The starting design is a 115-residue nanobody (VHH) modelled against an HTH domain-containing protein from Alloalcanivorax xenomutans.

Target sequence: MSWQTSDFYRILGLLRSARQPVPMRRLIEELGVTRNTITRDFEYLRDFFGAPIVYDRDRNGHYYDPEAFAAA

Starting nanobody: QVQLQESGGGLVQAGGSLRLSCAASGSSVSLSAITWYRQAPGKQREWVATMLLGRFLNYASSVEGRFTLSRDNAKNTVYLQMNSLKPEDTAVYYCNLRERGRQYWGQGTQVTVSS

Folding the sequences together gives this model.
Amino acid sequence: MSWQTSDFYRILGLLRSARQPVPMRRLIEELGVTRNTITRDFEYLRDFFGAPIVYDRDRNGHYYDPEAFAAA
Amino acid sequence: QVQLQESGGGLVQAGGSLRLSCAASGSSVSLSAITWYRQAPGKQREWVATMLLGRFLNYASSVEGRFTLSRDNAKNTVYLQMNSLKPEDTAVYYCNLRERGRQYWGQGTQVTVSS
Repeated sequence: MSWQTSDFYRILGLLRSARQPVPMRRLIEELGVTRNTITRDFEYLRDFFGAPIVYDRDRNGHYYDPEAFAAA
Repeated sequence: QVQLQESGGGLVQAGGSLRLSCAASGSSVSLSAITWYRQAPGKQREWVATMLLGRFLNYASSVEGRFTLSRDNAKNTVYLQMNSLKPEDTAVYYCNLRERGRQYWGQGTQVTVSS
């Protein structure tokens, strides 16, 4: 159920509250779902709603960046 | 069919306040991304604020602390409360709704802030 509104709230809440990019392992643990489910949820949030979820290659994790709204 | 209607613009003195409304039909504001943009004469359109999925509020640095997003689900309406207005806030303000990869625009409402 990767498109459920409650799952989106949990993902966005976790990323928005984190001080550092969140690695995939922590996302799996905190959300209790598979890597594939999280990847599909990120794609959906970005593509359908324009959510500012950004991958940090150097830290190998994802973060919420509101400034990405301004760059759009 | 999604439709948006902005309202609440007008003429106000510097330091004053206005509340803009974006009333939506054909889609739920709590299940969409609602964004306010503004465009001043001779300038490019500027992002102001986004309410993502009815809960995640995001503001441009130029307005943070002065502007506040809120919503009324019964009216399917998103509000932009604009306090401590400055002449540089003068612009046409547009509401945008994004859902399922599609974007919808209102016609805009004029905000004029006199010194």

Every structure and binding effect described here is computed, not measured. Residues are numbered sequentially along each chain, without an antibody numbering scheme.

The nanobody makes most of its contacts through CDR2. Its Leu52, Leu53 and Phe56 cover a largely helical target surface that includes Phe8, Tyr9, Leu12 and Phe49, while its Asn58 hydrogen-bonds to target Arg16 and Tyr64. Binder Trp47 and Thr50 rest against Phe69 in a target loop. Ala33 of CDR1 meets target Phe49, and CDR3 runs along target Asp47 to Gly50. Each candidate is built on and compared with the baseline, the best design so far.

## Candidate 1: E99N+R100P

E99N+R100P moves predicted affinity up. In CDR3, Arg100 lies against target Phe48 alone, whereas Pro100 meets Tyr44, Phe48 and Phe49. Binder position 99 only grazes the target before and after, and binder Arg98 loses contact with target Gly50. A compact, nonpolar proline ring plausibly suits this aromatic patch, but the effects of the two replacements cannot be separated. Both enter the baseline.

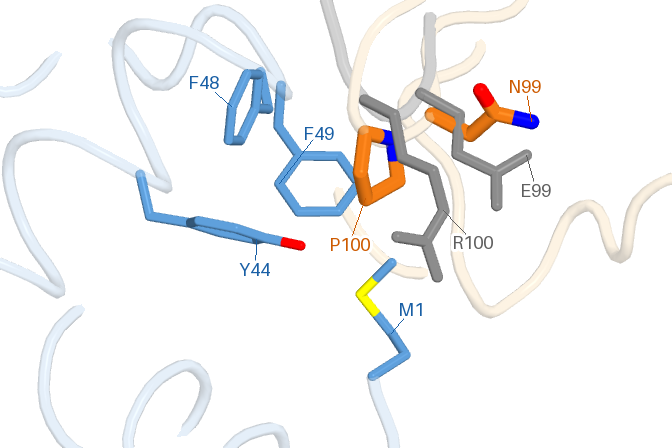
R100P and E99N are shown with old side chains in gray, new ones in orange, and target Met1, Tyr44, Phe48 and Phe49 in blue. Dashes in these pictures mark polar contacts in a single prediction; a bond that most other predictions lack is treated as absent in the text.

## Candidate 2: A33F

The A33F variant is predicted to be a far worse binder than the baseline. The methyl group of Ala33 in CDR1 sits against target Phe49, and with phenylalanine there the complex cannot be modelled reliably. There is probably no room for a second ring, and alanine stays.

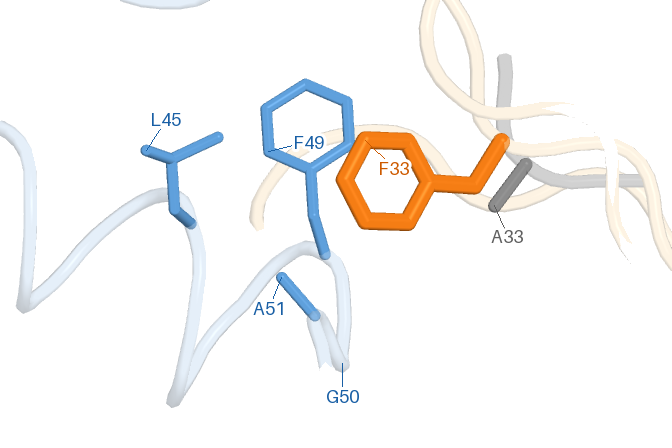
A33F is shown with target Leu45, Phe49, Gly50 and Ala51.

## Candidate 3: L57E+N99W

When L57E+N99W is introduced, predicted binding weakens. Position 57 in CDR2 only brushes target Arg16 with either side chain, so the new negative charge finds no salt bridge. Trp99 in CDR3 settles against target Phe49, while neighbouring Pro100 loses target Tyr44 and Phe49. Binder Leu52 also trades target Leu12 for Tyr64 and Phe69. The indole may compete with the proline for space, though either replacement could be responsible. Neither is kept.

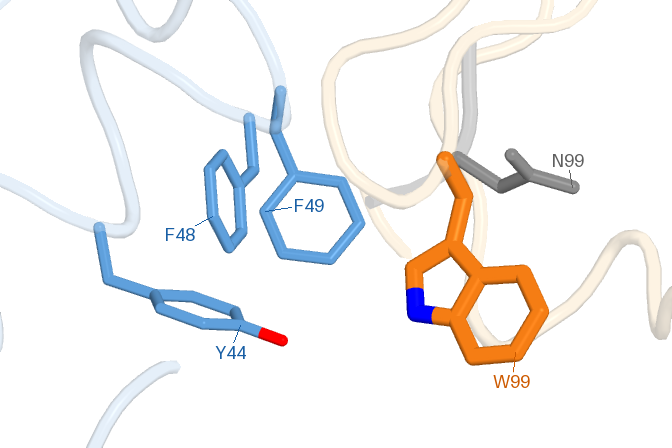
N99W is shown with target Tyr44, Phe48 and Phe49.

## Candidate 4: T50A

T50A sends predicted affinity sharply down. Thr50 in CDR2 leans on target Phe69, and alanine removes both its hydroxyl and its branching methyl. No dependable pose emerges, so it is unclear which loss matters. The baseline is unchanged.

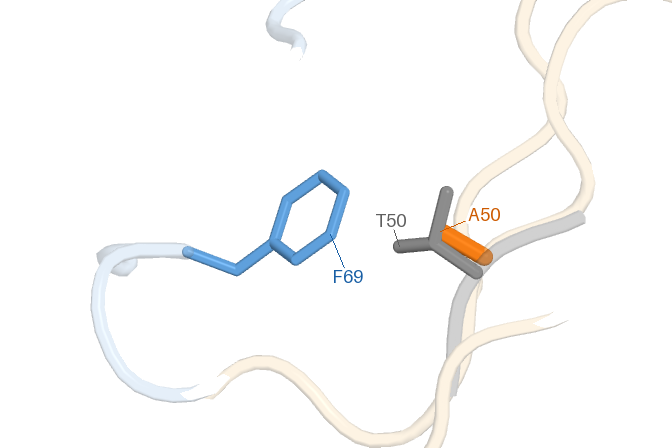
T50A is shown beside target Phe69.

## Candidate 5: R55I

The R55I variant is predicted to bind about as well as the baseline. Both side chains at this CDR2 position contact target Tyr9, suggesting that a stretch of hydrocarbon serves here and the charge is dispensable. Binder Ser30 adds a backbone hydrogen bond to the same tyrosine, and binder Arg98 reaches target Phe48, without clear benefit. Arg55 stays.

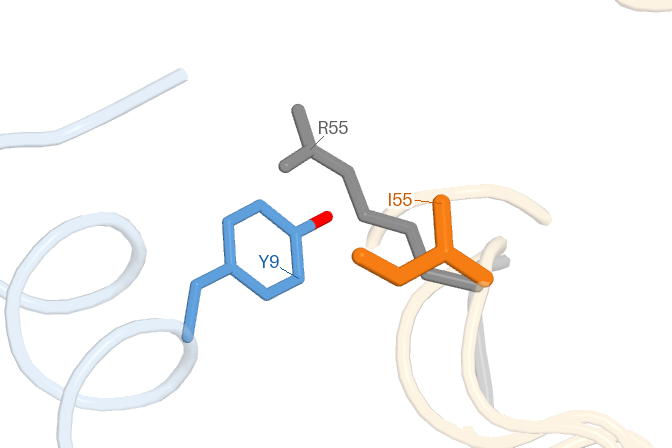
R55I is shown beside target Tyr9.

## Candidate 6: L52I

With L52I, modelled binding is greatly weakened. Leu52 in CDR2 touches target Leu12, Phe49 and Ala51 in the current baseline, and isoleucine keeps only Ala51. Binder Asn58 loses its hydrogen bond to target Arg16, although binder Pro100 picks up target Trp3. The two isomers are similarly hydrophobic, so moving the branch closer to the backbone probably spoils the fit. Leucine is retained.

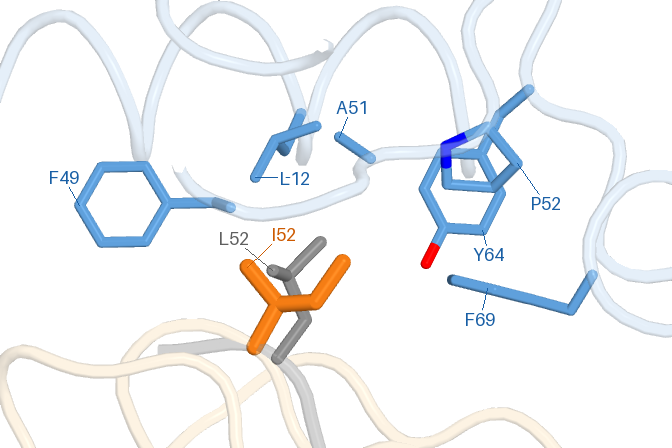
L52I is shown among target Leu12, Phe49, Ala51, Pro52, Tyr64 and Phe69.

## Candidate 7: T50V

For T50V, computed affinity falls steeply. Valine has nearly the shape of the binder's threonine and still meets target Phe69, so the contacts do not explain the drop. The chemical difference is a methyl in place of a hydroxyl, which hints that a polar group is useful here. The replacement is dropped.

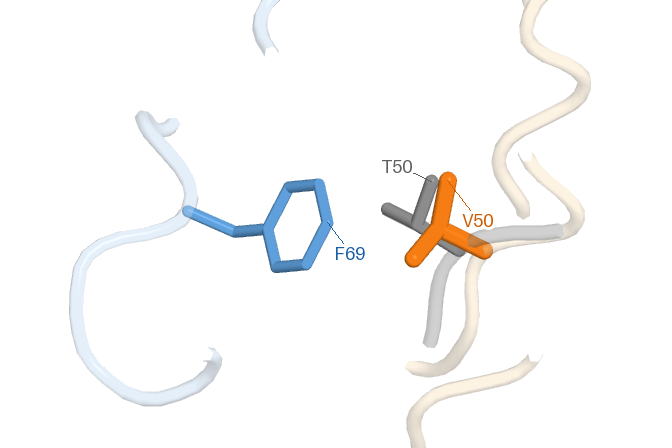
T50V is shown with target Phe69.

## Candidate 8: L52T

The L52T variant is expected to bind much more weakly than the baseline. Binder Leu52 spans target Leu12, Phe49 and Ala51, while the threonine variant has no trustworthy placement. Threonine is shorter and more polar, and branches early like isoleucine, so it probably matches this nonpolar site poorly. Leu52 stays.

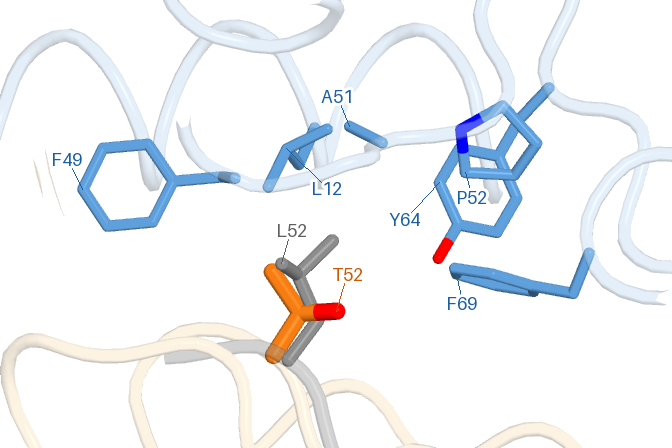
L52T is shown with nearby target residues, including Leu12, Phe49 and Ala51.

## Candidate 9: N58Q

Introducing N58Q weakens predicted binding severely. Glutamine at this CDR2 position preserves the hydrogen bond to target Tyr64 and the packing against Tyr64, Pro66 and Phe69, but the bond to target Arg16 disappears. One extra methylene may push the amide out of position for its polar partners. The baseline keeps asparagine.

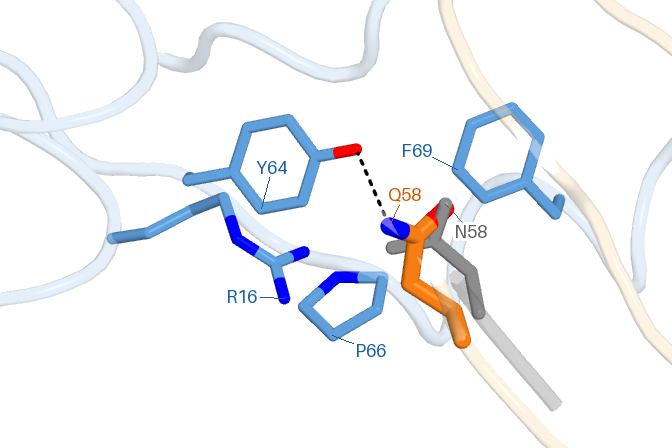
N58Q is shown with target Arg16, Tyr64, Pro66 and Phe69.

## Candidate 10: L52F

L52F takes predicted affinity far down. The binder can no longer be placed with confidence, so it is unknown what becomes of leucine's contacts with target Leu12, Phe49 and Ala51. Phenylalanine is hydrophobic too, but its broad, rigid ring may not fit a site that appears to select for shape. It is not carried forward.

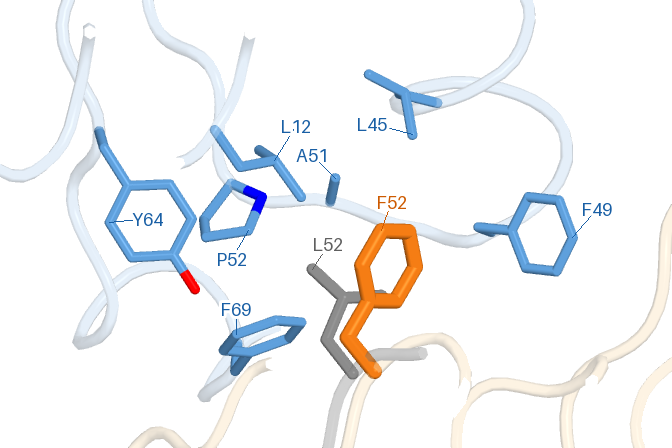
L52F is shown among target residues including Leu12, Leu45, Phe49 and Ala51.

## Candidate 11: Q103N

The Q103N variant is predicted to be a better binder than the baseline. Neither amide at this CDR3 position makes lasting contact with the target, but nearby binder Asn99 now packs against target Phe49. The benefit may be indirect, through the way the loop settles. Q103N joins E99N+R100P in the baseline.

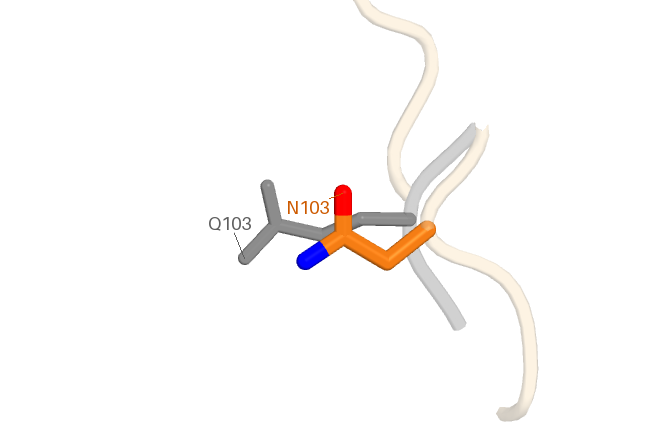
Q103N is shown with no target residue close enough to draw.

## Candidate 12: L52F+F56L

When L52F+F56L is introduced into CDR2, computed binding is much weaker. In the baseline, Leu52 meets target Leu12 and Ala51, and Phe56 covers target Tyr9, Leu12, Gly13 and Arg16. Swapping the two side chains preserves their combined volume but gives no reliable pose. L52F is already damaging alone, so the effect of F56L remains unknown. Both are discarded.

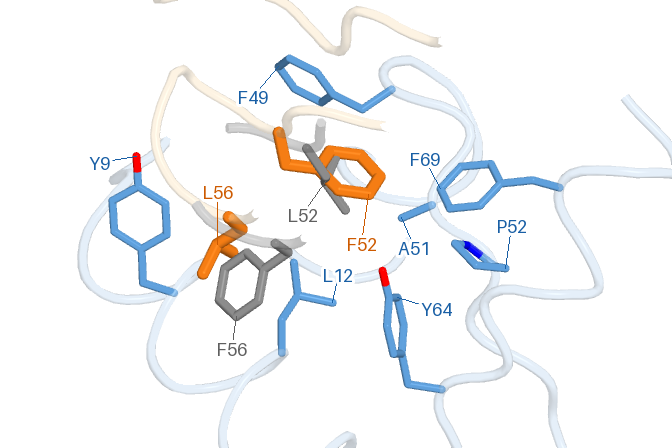
L52F and F56L are shown with target residues including Tyr9, Leu12, Phe49 and Ala51.

## Candidate 13: R98Y

For R98Y, predicted affinity is down by a wide margin. Tyrosine in CDR3 reproduces arginine's hydrogen bond to the target Asp47 backbone and its contact with Phe49, and adds Gly50. Elsewhere, binder Ala33 and Asn99 both lose target Phe49, and binder Phe56 loses target Gly13. The stiff ring may make its own contacts at the expense of the wider fit, and the lost charge could also matter. Arg98 stays.

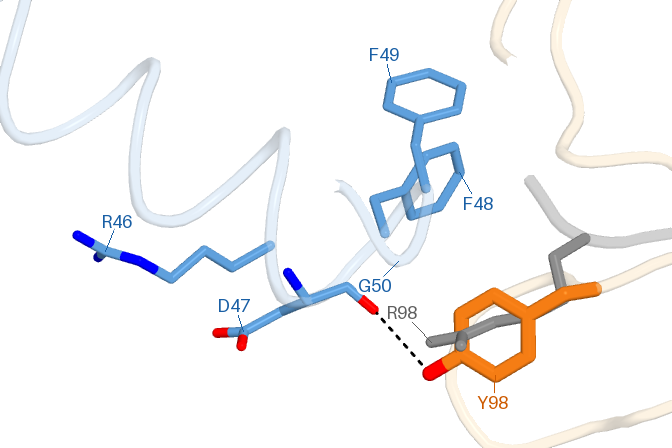
R98Y is shown with target Arg46, Asp47, Phe48, Phe49 and Gly50.

## Candidate 14: L31R+R55F

The L31R+R55F variant is modelled as a far poorer binder than the baseline. Position 31 in CDR1 remains at the fringe of the interface. Phe55 in CDR2 keeps arginine's contact with target Tyr9, but binder Leu53 and Phe56 both lose that tyrosine, and the Leu53 backbone hydrogen bond goes too. New contacts, from binder Arg45 to the target Ala72 backbone and from binder Phe56 to target Tyr64, do not compensate. Disruption around Tyr9 is a plausible cause, though it cannot be assigned to one replacement. Neither is kept.

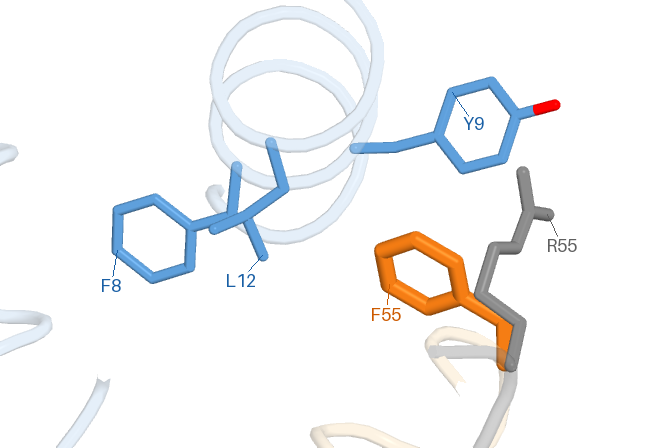
R55F is shown with target Phe8, Tyr9 and Leu12.

## Candidate 15: T50Y

When T50Y is introduced, predicted binding improves. Tyrosine keeps threonine's contact with target Phe69, reaches Pro52 and hydrogen-bonds to the backbone of Pro66. Around it, binder Thr35 gains target Phe69, framework Tyr37 bonds to the target Ala72 backbone, and framework Trp47 exchanges target Ala70 for Glu67. Binder Leu52 and Asn58 give up target Leu12 and Phe69, respectively.

Threonine and tyrosine share a hydroxyl that alanine and valine lack. The position therefore seems to favor packing combined with a polar group, which tyrosine carries far enough to reach the target backbone. T50Y enters the baseline.

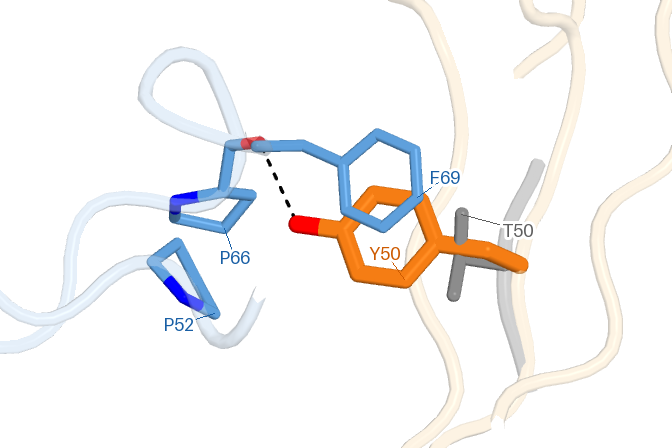
T50Y is shown with target Pro52, Pro66 and Phe69.

## Candidate 16: F56M

F56M brings computed affinity sharply down. The ring of binder Phe56 lies over target Tyr9, Leu12 and Gly13, whereas methionine keeps Leu12 and turns toward Arg16 and Tyr64. Binder Tyr50 loses target Pro52, and new contacts with target Thr5 and Phe48 do not offset the changes. Glycine leaves a shallow spot on a helix, which a flat ring probably covers better than a flexible chain. Phe56 stays.

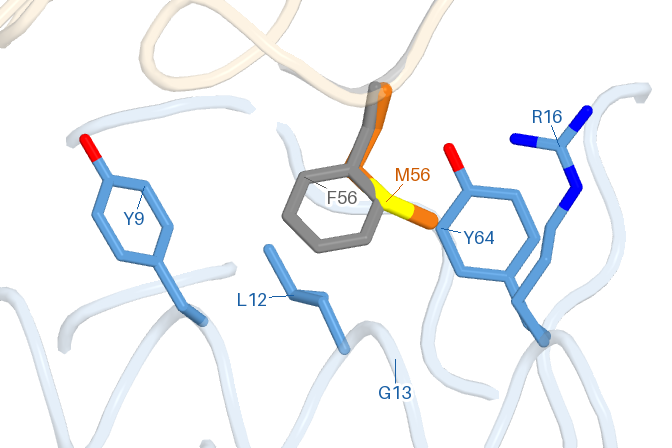
F56M is shown with target Tyr9, Leu12, Gly13, Arg16 and Tyr64.

## Candidate 17: Y59T

The Y59T variant is predicted to bind far less well than the baseline. Tyr59 in CDR2 only skims target Glu67, and threonine makes no persistent contact, yet the nanobody shifts on the target. Binder Tyr50 leaves target Pro52 for Ala51 and the Phe49 backbone, while framework Tyr37 and Trp47 lose target Ala72 and Glu67, respectively. Tyr59 may brace the binding face from within the nanobody, and it is retained.

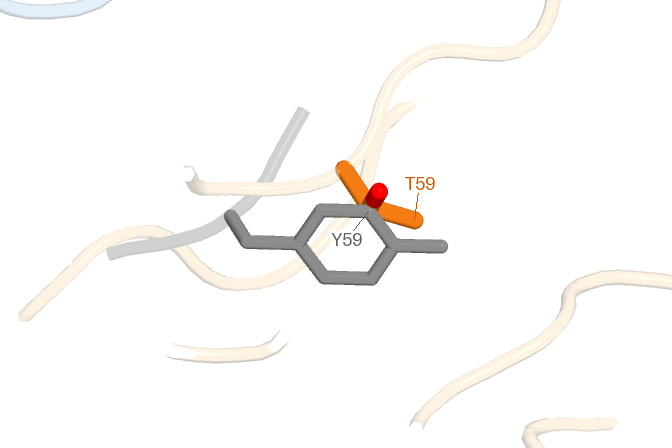
Y59T is shown with no target residue near enough to draw.

## The final design

The best design overall carries T50Y+E99N+R100P+Q103N. Its predicted binding is far better than that of the starting nanobody, and its interface is modelled with confidence.

Final sequence: QVQLQESGGGLVQAGGSLRLSCAASGSSVSLSAITWYRQAPGKQREWVAYMLLGRFLNYASSVEGRFTLSRDNAKNTVYLQMNSLKPEDTAVYYCNLRNPGRNYWGQGTQVTVSS

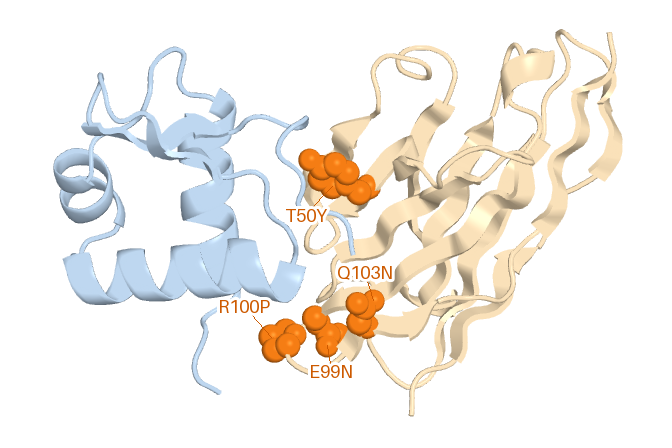
The whole final complex is shown with the target in pale blue, the binder in pale orange, and the side chains that differ from the start as orange spheres.

## What this target wants from a binder

The predictions favor closely fitted hydrophobic side chains in CDR2. Binder Leu53 covers target Phe8, Tyr9 and Phe49, binder Phe56 lays its ring over target Tyr9, Leu12 and Gly13, and binder Leu52 meets target Ala51. Leucine at 52 is strongly preferred to isoleucine, threonine or phenylalanine. Position 55 is more permissive, accepting arginine or isoleucine.

Along the target loop near Phe69, the predictions favor polar groups with suitable reach. Binder Tyr50 combines aromatic packing with a hydrogen bond to the target Pro66 backbone, and the short amide of binder Asn58 bonds to nearby target Tyr64. Framework Tyr37, Trp47 and Trp105 extend the contact toward the end of the target chain.

Around target Phe48 and Phe49, the models prefer compact binder residues: Ala33 and the pair Asn99 and Pro100, perhaps helped indirectly by Asn103. Arginine is favored over tyrosine at binder position 98, although its partners are uncertain, since the final model puts it at target Ala70 and Ala72 instead of Asp47.

The predictions argue against bulk at binder position 33, small nonpolar residues at 50, methionine in place of the ring at 56, a longer amide at 58, and trimming Tyr59 to threonine. Even conservative replacements can carry a large predicted cost on this surface, and a new contact is best judged alongside whatever its neighbours lose.